The binder covered a surface of the CorA family divalent cation transporter from Thermosipho africanus made up of an exposed β-strand, a neighbouring helix and the loops around them. An 88-residue minibinder laid one of its own strands alongside the target's, while a second strand and the loop after it reached across to the helix.

Target sequence: MLNIENCYDDNEYNQELITWINVVGIHKEEIIEKIGKYFNLHSLTLEDILNIYQRSELEEFEDYIFIVLKDLKFEENGNLIDVNQISIVIKGNYIITFSEKIQTSLIILLNI

Starting binder: SPIPYTVIIPLDPDDDLTLTVEIDENGNVNAKIKDENGKVVEEYKFTLKSVGRIMITIIPPEDEDYVDVYITDLDTGETYYFRVDLDQ

Folding the sequences together gives this model.
């Protein structure tokens, strides 16, 4: 396997495959760090994925977009009862999402 | 013939277990669990009806030593599930 060009023989199927990696559980920092290394994410992105108290944001990098969303749950009386962070990386044909819990809105977005 | 799609996802920092998902042009999936030496310790095979959009969901539980993995074909809704024991 010394010739990379033989591995890239004009295969349009690879360019069309969309892969959504949904990581549910961010308390295992070493897993998040290894995923970041595999996808070549900046360390600031990894810090933000692990920091569940930050604001919603959108950051553009050279080869990916990073988005942080907050999913808010309210009681019928209007009191805020839960805040869940969803971090999203869009890089090439990959969409990578990080959250502490399975989110109903994320499941709908993933067409399950 | 297209190059098989491959993604490597770390599952366990302590045992260096990884999930390698390989998908060929015909939708044949080979999901391999590899140890720190690269040895395949578990292997799951199935076929997707189409190959276009996939989702790989990884759910490590807080108190238990396994990881639940779901592979979903986003075009058809087909979903395959397996559990990876981290105390290998």

All structures and outcomes were computed rather than measured, with effects on binding inferred from models of the complex. Every swap was made in the binder, and each mutant was built on and compared with the current lead, initially the starting design.

## Mutant 1: positions 3 and 74

With p.Ile3Tyr and p.Leu74Tyr, predicted binding was essentially unchanged. Both sat in loops. Position 3 traded a backbone hydrogen bond to target Asn14 for contact with target Leu17, while Tyr74 kept the leucine's contact with target Trp20 and also reached Ile112. The larger rings found nonpolar partners without evident benefit, and neither was kept.

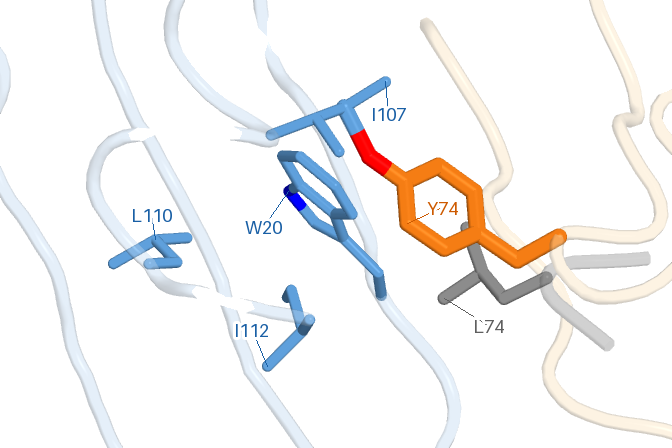
The p.Leu74Tyr swap near target Trp20 and Ile112, with the old side chain gray, the new one orange and target residues blue. The close-ups each come from a single predicted structure, whose polar contacts are dashed; the text counts only contacts that most of the models share.

## Mutant 2: positions 10 and 54

Combining p.Pro10Ile with p.Ile54Leu was expected to reduce affinity greatly. Pro10, in the first strand, had rested against Lys34 and Ile35 of the target helix. Ile54, in the fifth, had shared backbone hydrogen bonds with target Ile18 and Trp20 and leaned on Thr19. The mutant could not be placed reliably. Losing either proline's rigidity or isoleucine's strand-favoring β-branch might have been responsible.

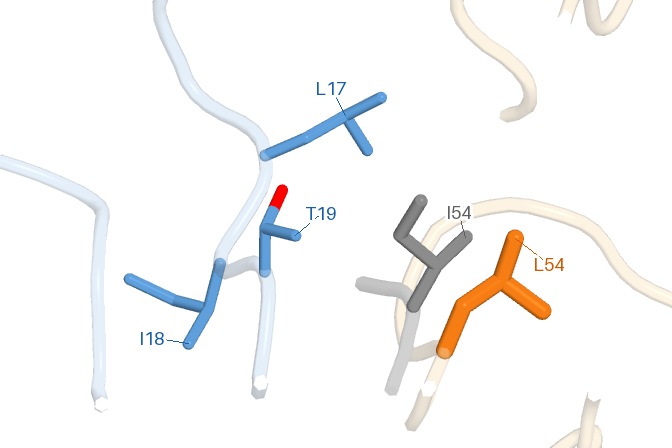
The p.Ile54Leu swap beside target Leu17, Ile18 and Thr19.

## Mutant 3: positions 16 and 56

The modelled interface deteriorated severely with p.Asp16Pro and p.Ile56Ala. Loop residue Asp16 had formed a salt bridge with target Lys34, and Ile56, in the middle of the paired strand, had made backbone bonds to target Trp20 and Asn22. No dependable binding position emerged. Proline removed the charge and alanine favors strands less than isoleucine, so either swap could have done the damage.

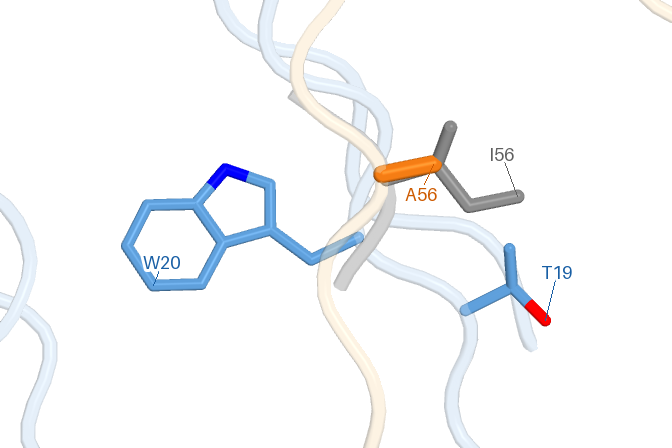
The p.Ile56Ala swap beside target Thr19 and Trp20.

## Mutant 4: positions 12 and 59

The pair p.Asp12Gln and p.Ile59Ala was predicted to be neutral. Loop position 12 only grazed target Lys34 in either form, and shortening Ile59 in the fifth strand removed most of its contact with target Val24. The binder shifted, and its Pro13 gained a backbone hydrogen bond to target Lys34, which may have offset that loss. The current lead stayed.

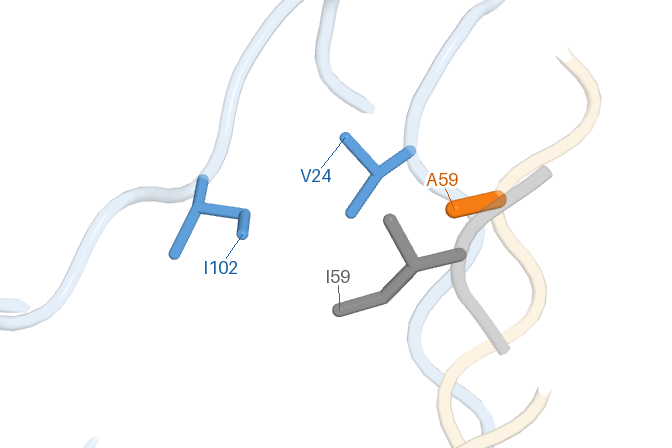
The p.Ile59Ala swap near target Val24 and Ile102.

## Mutant 5: positions 11 and 53

Predicted binding was sharply reduced by p.Leu11Ala and p.Arg53Ile. Loop residue Leu11 had only brushed target Ile31, while Arg53 in the fifth strand had lain against target Ile18. The mutant's placement was too uncertain to yield contacts. Leu11 may have supported the binder's own fold, or position 53 may have needed a long, flexible, charged side chain.

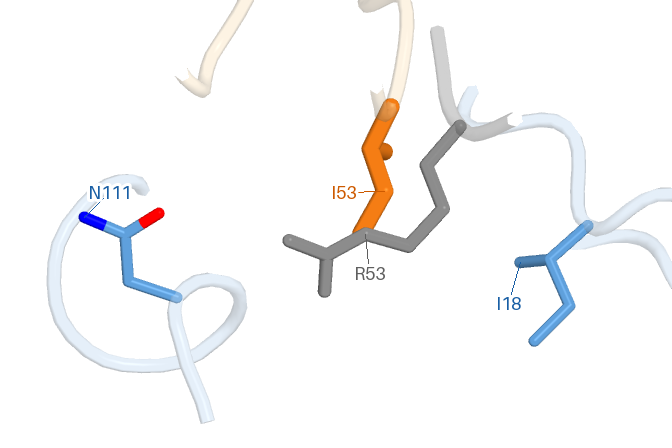
The p.Arg53Ile swap near target Ile18 and Asn111.

## Mutant 6: positions 16 and 55

Together, p.Asp16Ser and p.Met55Phe were predicted to be deleterious. Serine could not reproduce Asp16's salt bridge to target Lys34, and a rigid ring replaced the pliable methionine that had fitted against target Trp20 and Asn22 from the fifth strand. The model again gave no trustworthy arrangement. Both Asp16 replacements had now fared poorly, but each came with a swap in the paired strand, leaving the salt bridge's importance unproven.

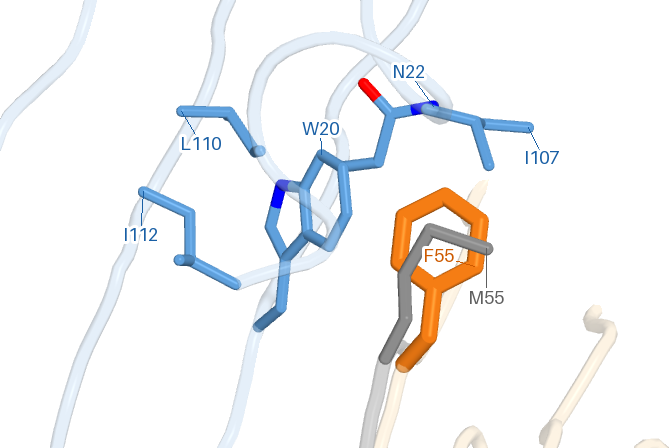
The p.Met55Phe swap near target Trp20, Asn22 and Ile112.

## Mutant 7: positions 51 and 54

Introducing p.Val51Ala and p.Ile54Val left predicted binding about the same, and neither was retained. Loop position 51 lost its faint contact with target Leu17. Val54 kept the contact with target Thr19 and the backbone pairing with Trp20, though not with Ile18. Unlike the leucine in mutant 2, valine preserved β-branching, which may explain why it was tolerated.

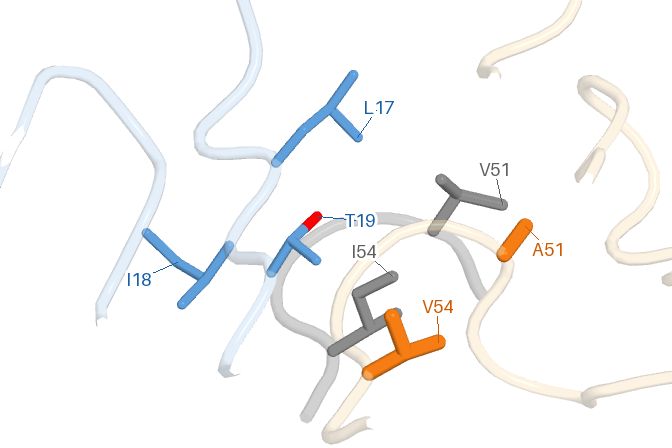
The p.Ile54Val and p.Val51Ala swaps near target Leu17, Ile18 and Thr19.

## Mutant 8: positions 7 and 52

The modelled interface held steady with p.Val7Pro and p.Gly52Ile. In the first strand, Val7 had lightly touched target Ile21, Phe39 and Tyr94, whereas proline nestled against them and Tyr38. Loop position 52 kept its backbone pairing with target Ile18. Binder Ile59, however, lost contact with target Val24, perhaps cancelling the gain, and the current lead was unchanged.

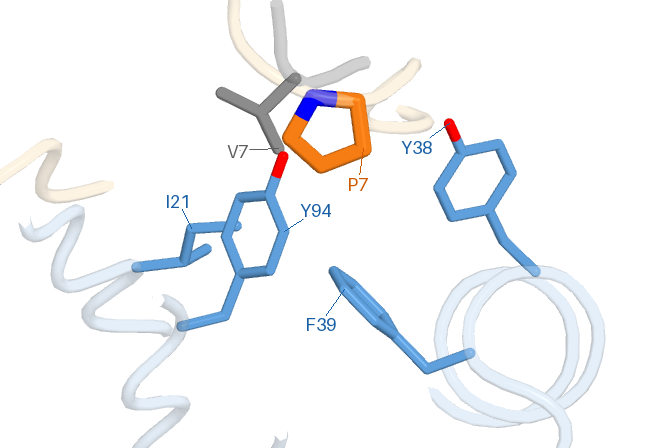
The p.Val7Pro swap among target Ile21, Tyr38, Phe39 and Tyr94.

## Mutant 9: positions 11 and 58

A mutant carrying p.Leu11Phe and p.Ile58Arg was expected to reduce affinity. Phe11, like leucine, made only glancing contact with target Ile31. Arg58 preserved the fifth strand's backbone bonds to target Asn22 and Val24 and added contact with Ile31, but the binder shifted. The contacts did not explain the decline, although two bulkier side chains near the same helix residue may have been hard to accommodate.

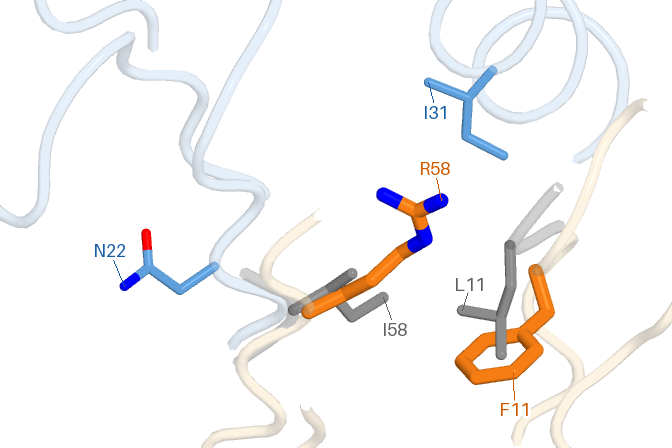
The p.Ile58Arg and p.Leu11Phe swaps near target Asn22 and Ile31.

## Mutant 10: positions 5 and 18

With p.Tyr5Phe and p.Thr18Ser, predicted binding was greatly improved. Tyr5, in the first strand, had lain against target Leu17 and Thr19 and hydrogen-bonded to the latter. Phenylalanine, lacking the hydroxyl, merely skimmed Thr19. Binder position 18, in the second strand, had no persistent target contact in either form.

The binder settled differently, its Leu74 gaining target Ile18 and its Ile59 leaving target Val24. This repositioning may have mattered, but the contacts did not account for so large a gain, and neither swap could be credited alone. Both went forward in what became the current lead.

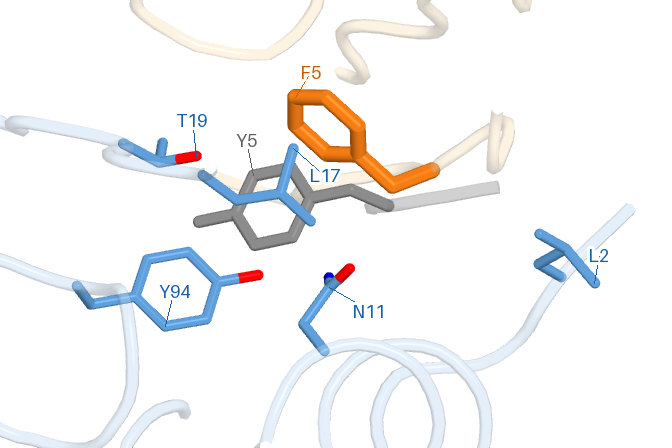
The p.Tyr5Phe swap near target Leu17, Thr19 and Tyr94.

## Mutant 11: positions 5 and 8

The modelled interface deteriorated with p.Phe5Gln and p.Ile8Val. Gln5 regained the contact with target Leu17 and the hydrogen bond to Thr19. Further along the first strand, Val8 still met target Tyr38 but lacked the backbone hydrogen bond Ile8 had made to it. Binder Val7 gained target Ile21, while binder Leu74 exchanged target Ile18 and Ile112 for Trp20. The losses apparently outweighed the gains, and the mutant was dropped.

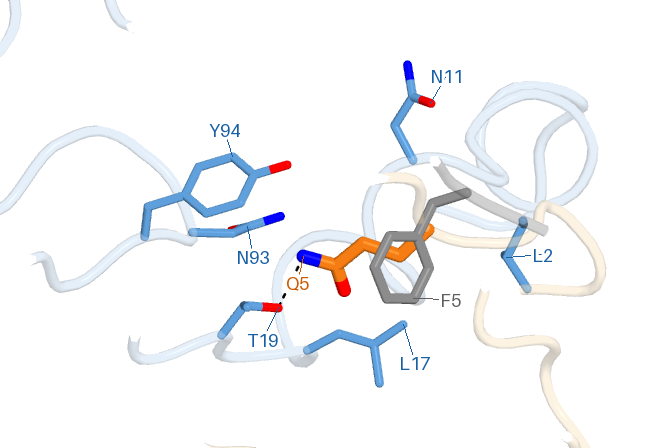
The p.Phe5Gln swap near target Leu17, Thr19 and Tyr94.

## Mutant 12: positions 5 and 60

Pairing p.Phe5Gln with p.Pro60Ile was expected to enhance affinity. Gln5, in place of the weakly engaged ring, lay against target Leu17 and hydrogen-bonded to its backbone and to Thr19. At the end of the fifth strand, Pro60 had contacted target Ile31. Ile60 kept that contact, added target His27 and Lys28, and paired its backbone with target Val24, although binder Leu74 lost target Ile18.

Proline has no backbone NH to donate, so replacing it plausibly extended the strand pairing. The contrast with mutant 11 pointed to the partner swaps but did not establish whether Gln5 itself helped. This mutant became the current lead.

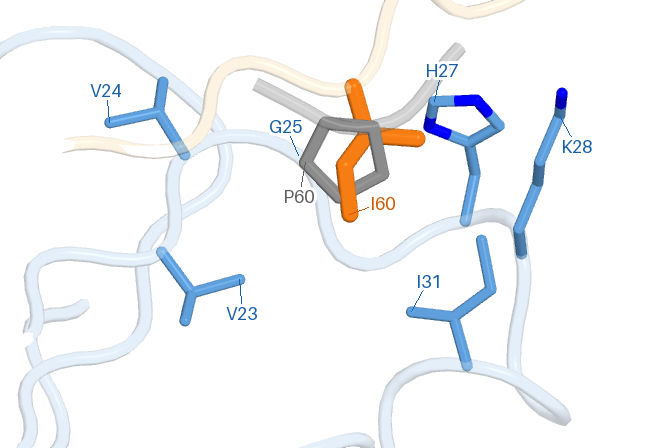
The p.Pro60Ile swap near target Val24, His27, Lys28 and Ile31.

## Mutant 13: positions 25 and 54

The swaps p.Glu25Met and p.Ile54Val were predicted to be neutral and were not kept. Loop position 25 went from no stable contact to brushing target Gln15. Val54 maintained the backbone pairing with target Ile18 and Trp20, again suggesting that a smaller β-branched residue could serve there.

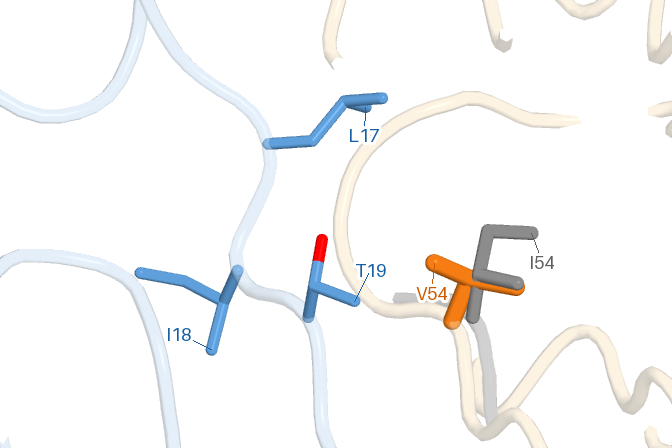
The p.Ile54Val swap beside target Leu17, Ile18 and Thr19.

## Mutant 14: positions 53 and 58

Predicted binding was unchanged by p.Arg53Lys and p.Ile58Glu, so the current lead stood. Lysine preserved arginine's long, charged character and its contact with target Ile18, and also reached Ile112. Glu58 retained the backbone bonds to target Asn22 and Val24. Because those bonds used main-chain atoms, even this large change in chemistry could leave them intact.

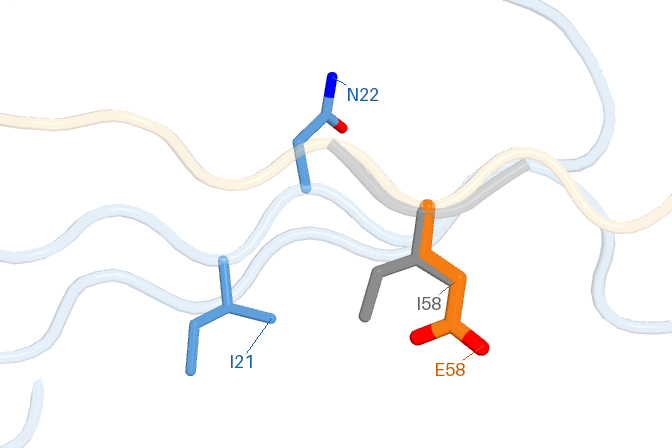
The p.Ile58Glu swap beside target Ile21 and Asn22.

## Mutant 15: positions 13 and 15

No appreciable change in affinity was expected from the loop swaps p.Pro13Gly and p.Asp15Tyr, and neither was adopted. Pro13 had rested on target Glu30 and Ile31 and made a backbone hydrogen bond to Lys34, whereas glycine only skirted these residues. Position 15 made no lasting contact in either form. This loop's hold on the helix seemed to contribute less than its contacts implied.

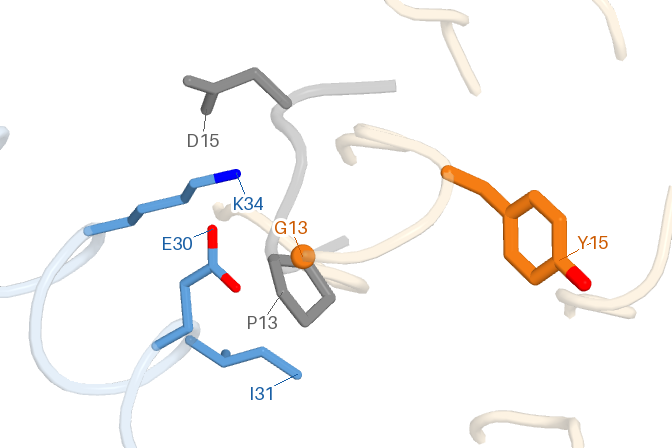
The p.Pro13Gly and p.Asp15Tyr swaps near target Glu30, Ile31 and Lys34.

## Mutant 16: positions 15 and 64

With p.Asp15Phe and p.Glu64Asp, both in loops, the modelled interface neither improved nor deteriorated. Previously unengaged, position 15 now laid a ring against target Lys34. Position 64 lost its backbone hydrogen bond to target Lys28 and retained only slight contact. These peripheral changes may have balanced out, and the current lead remained.

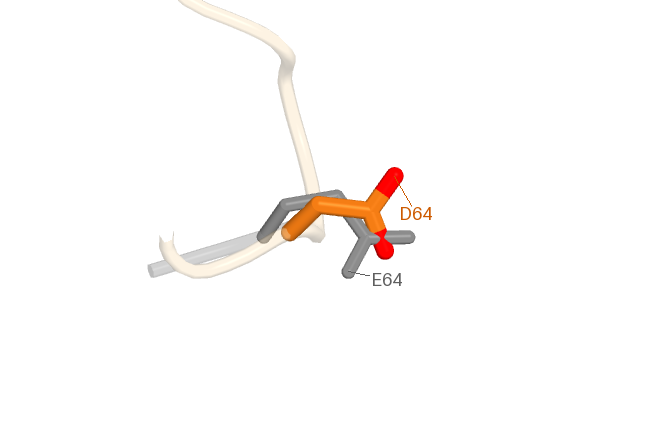
The p.Glu64Asp swap, with no target residue close enough to be drawn.

## Mutant 17: positions 4 and 55

The combination of p.Pro4Tyr and p.Met55Tyr was predicted to be deleterious. Loop position 4 gained contact with target Leu17, and Tyr55 kept methionine's contacts with target Trp20 and Asn22 while adding a hydrogen bond to Asn22. However, binder Gly52 lost its backbone pairing with target Ile18. A ring at 55 may have pried that end of the strand loose, consistent with mutant 6, although neither aromatic was tested alone.

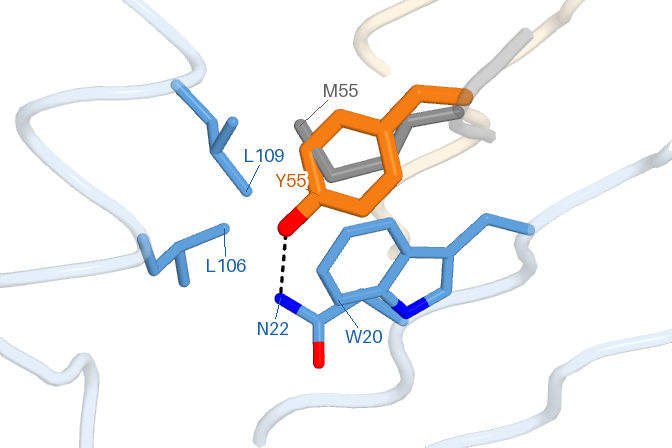
The p.Met55Tyr swap near target Trp20, Asn22, Leu106 and Leu109.

## Mutant 18: positions 1 and 23

After p.Ser1Tyr and p.Ile23Phe, predicted binding stayed level, and neither swap was kept. The amino-terminal residue had no steady partner before or after. In the second strand, Ile23 had contacted target Leu17, whereas phenylalanine contacted Thr19, apparently an even exchange.

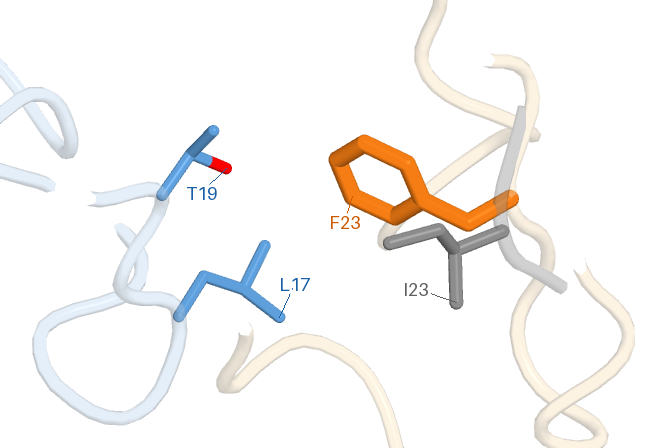
The p.Ile23Phe swap near target Leu17 and Thr19.

## Mutant 19: positions 59 and 86

The pair p.Ile59Val and p.Leu86His was predicted to be neutral and was not carried forward. Val59 loosened the contact with target Val24, loop position 86 stayed marginal to target Lys28, and binder Pro61 lost a backbone hydrogen bond to target His27. As in mutant 4, a smaller side chain at 59 had little apparent cost.

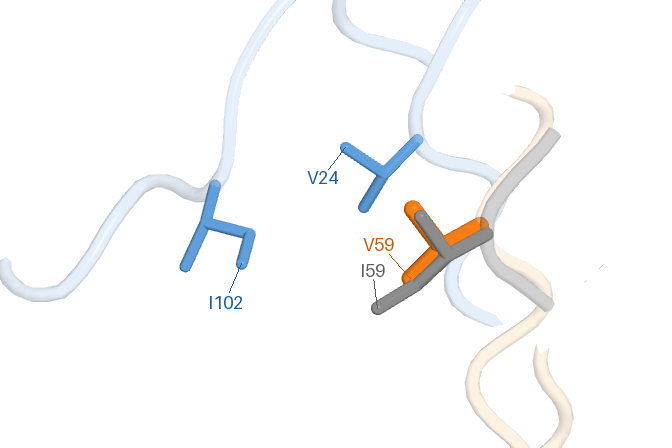
The p.Ile59Val swap near target Val24 and Ile102.

## The resulting design

The best design overall was mutant 12, which differed from the start by p.Tyr5Gln, p.Thr18Ser and p.Pro60Ile. Its interface was modelled with confidence, and its predicted binding was greatly improved over the starting design.

Final binder: SPIPQTVIIPLDPDDDLSLTVEIDENGNVNAKIKDENGKVVEEYKFTLKSVGRIMITIIIPEDEDYVDVYITDLDTGETYYFRVDLDQ

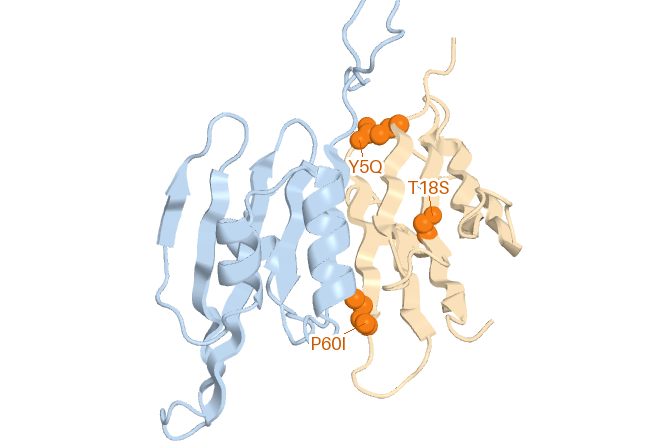
The whole final complex, with the target pale blue, the binder pale orange and the side chains that differ from the start as orange spheres.

## What the target wants

The predictions favored continuous backbone pairing between binder positions 52 to 60 and target Ile18, Trp20, Asn22 and Val24. Along that strand, they were consistent with isoleucine or valine at 54, isoleucine at 56, arginine or lysine at 53, and flexible methionine against target Trp20. At 60 they favored isoleucine, which could both complete the pairing and meet target His27, Lys28 and Ile31. Position 58 tolerated glutamate, and 59 tolerated smaller side chains.

Beside the paired strand, the favored design placed nonpolar Val7, Ile8, Ile9 and Pro10 against target Ile21, Lys34, Ile35, Tyr38 and Tyr94. Position 5 accommodated either a lightly engaged phenylalanine or a glutamine bonding to target Leu17 and Thr19. Ser18 accompanied the largest predicted gain without a steady target contact.

The models argued for caution with aromatics at 55, leucine at 54, alanine at 56, isoleucine at 53, arginine at 58, valine at 8, and replacement of Pro10, Leu11 or Asp16. Each warning came from paired swaps, so none was pinned to one residue. Adding aromatic rings to peripheral loops brought no predicted benefit, even when it created new contacts.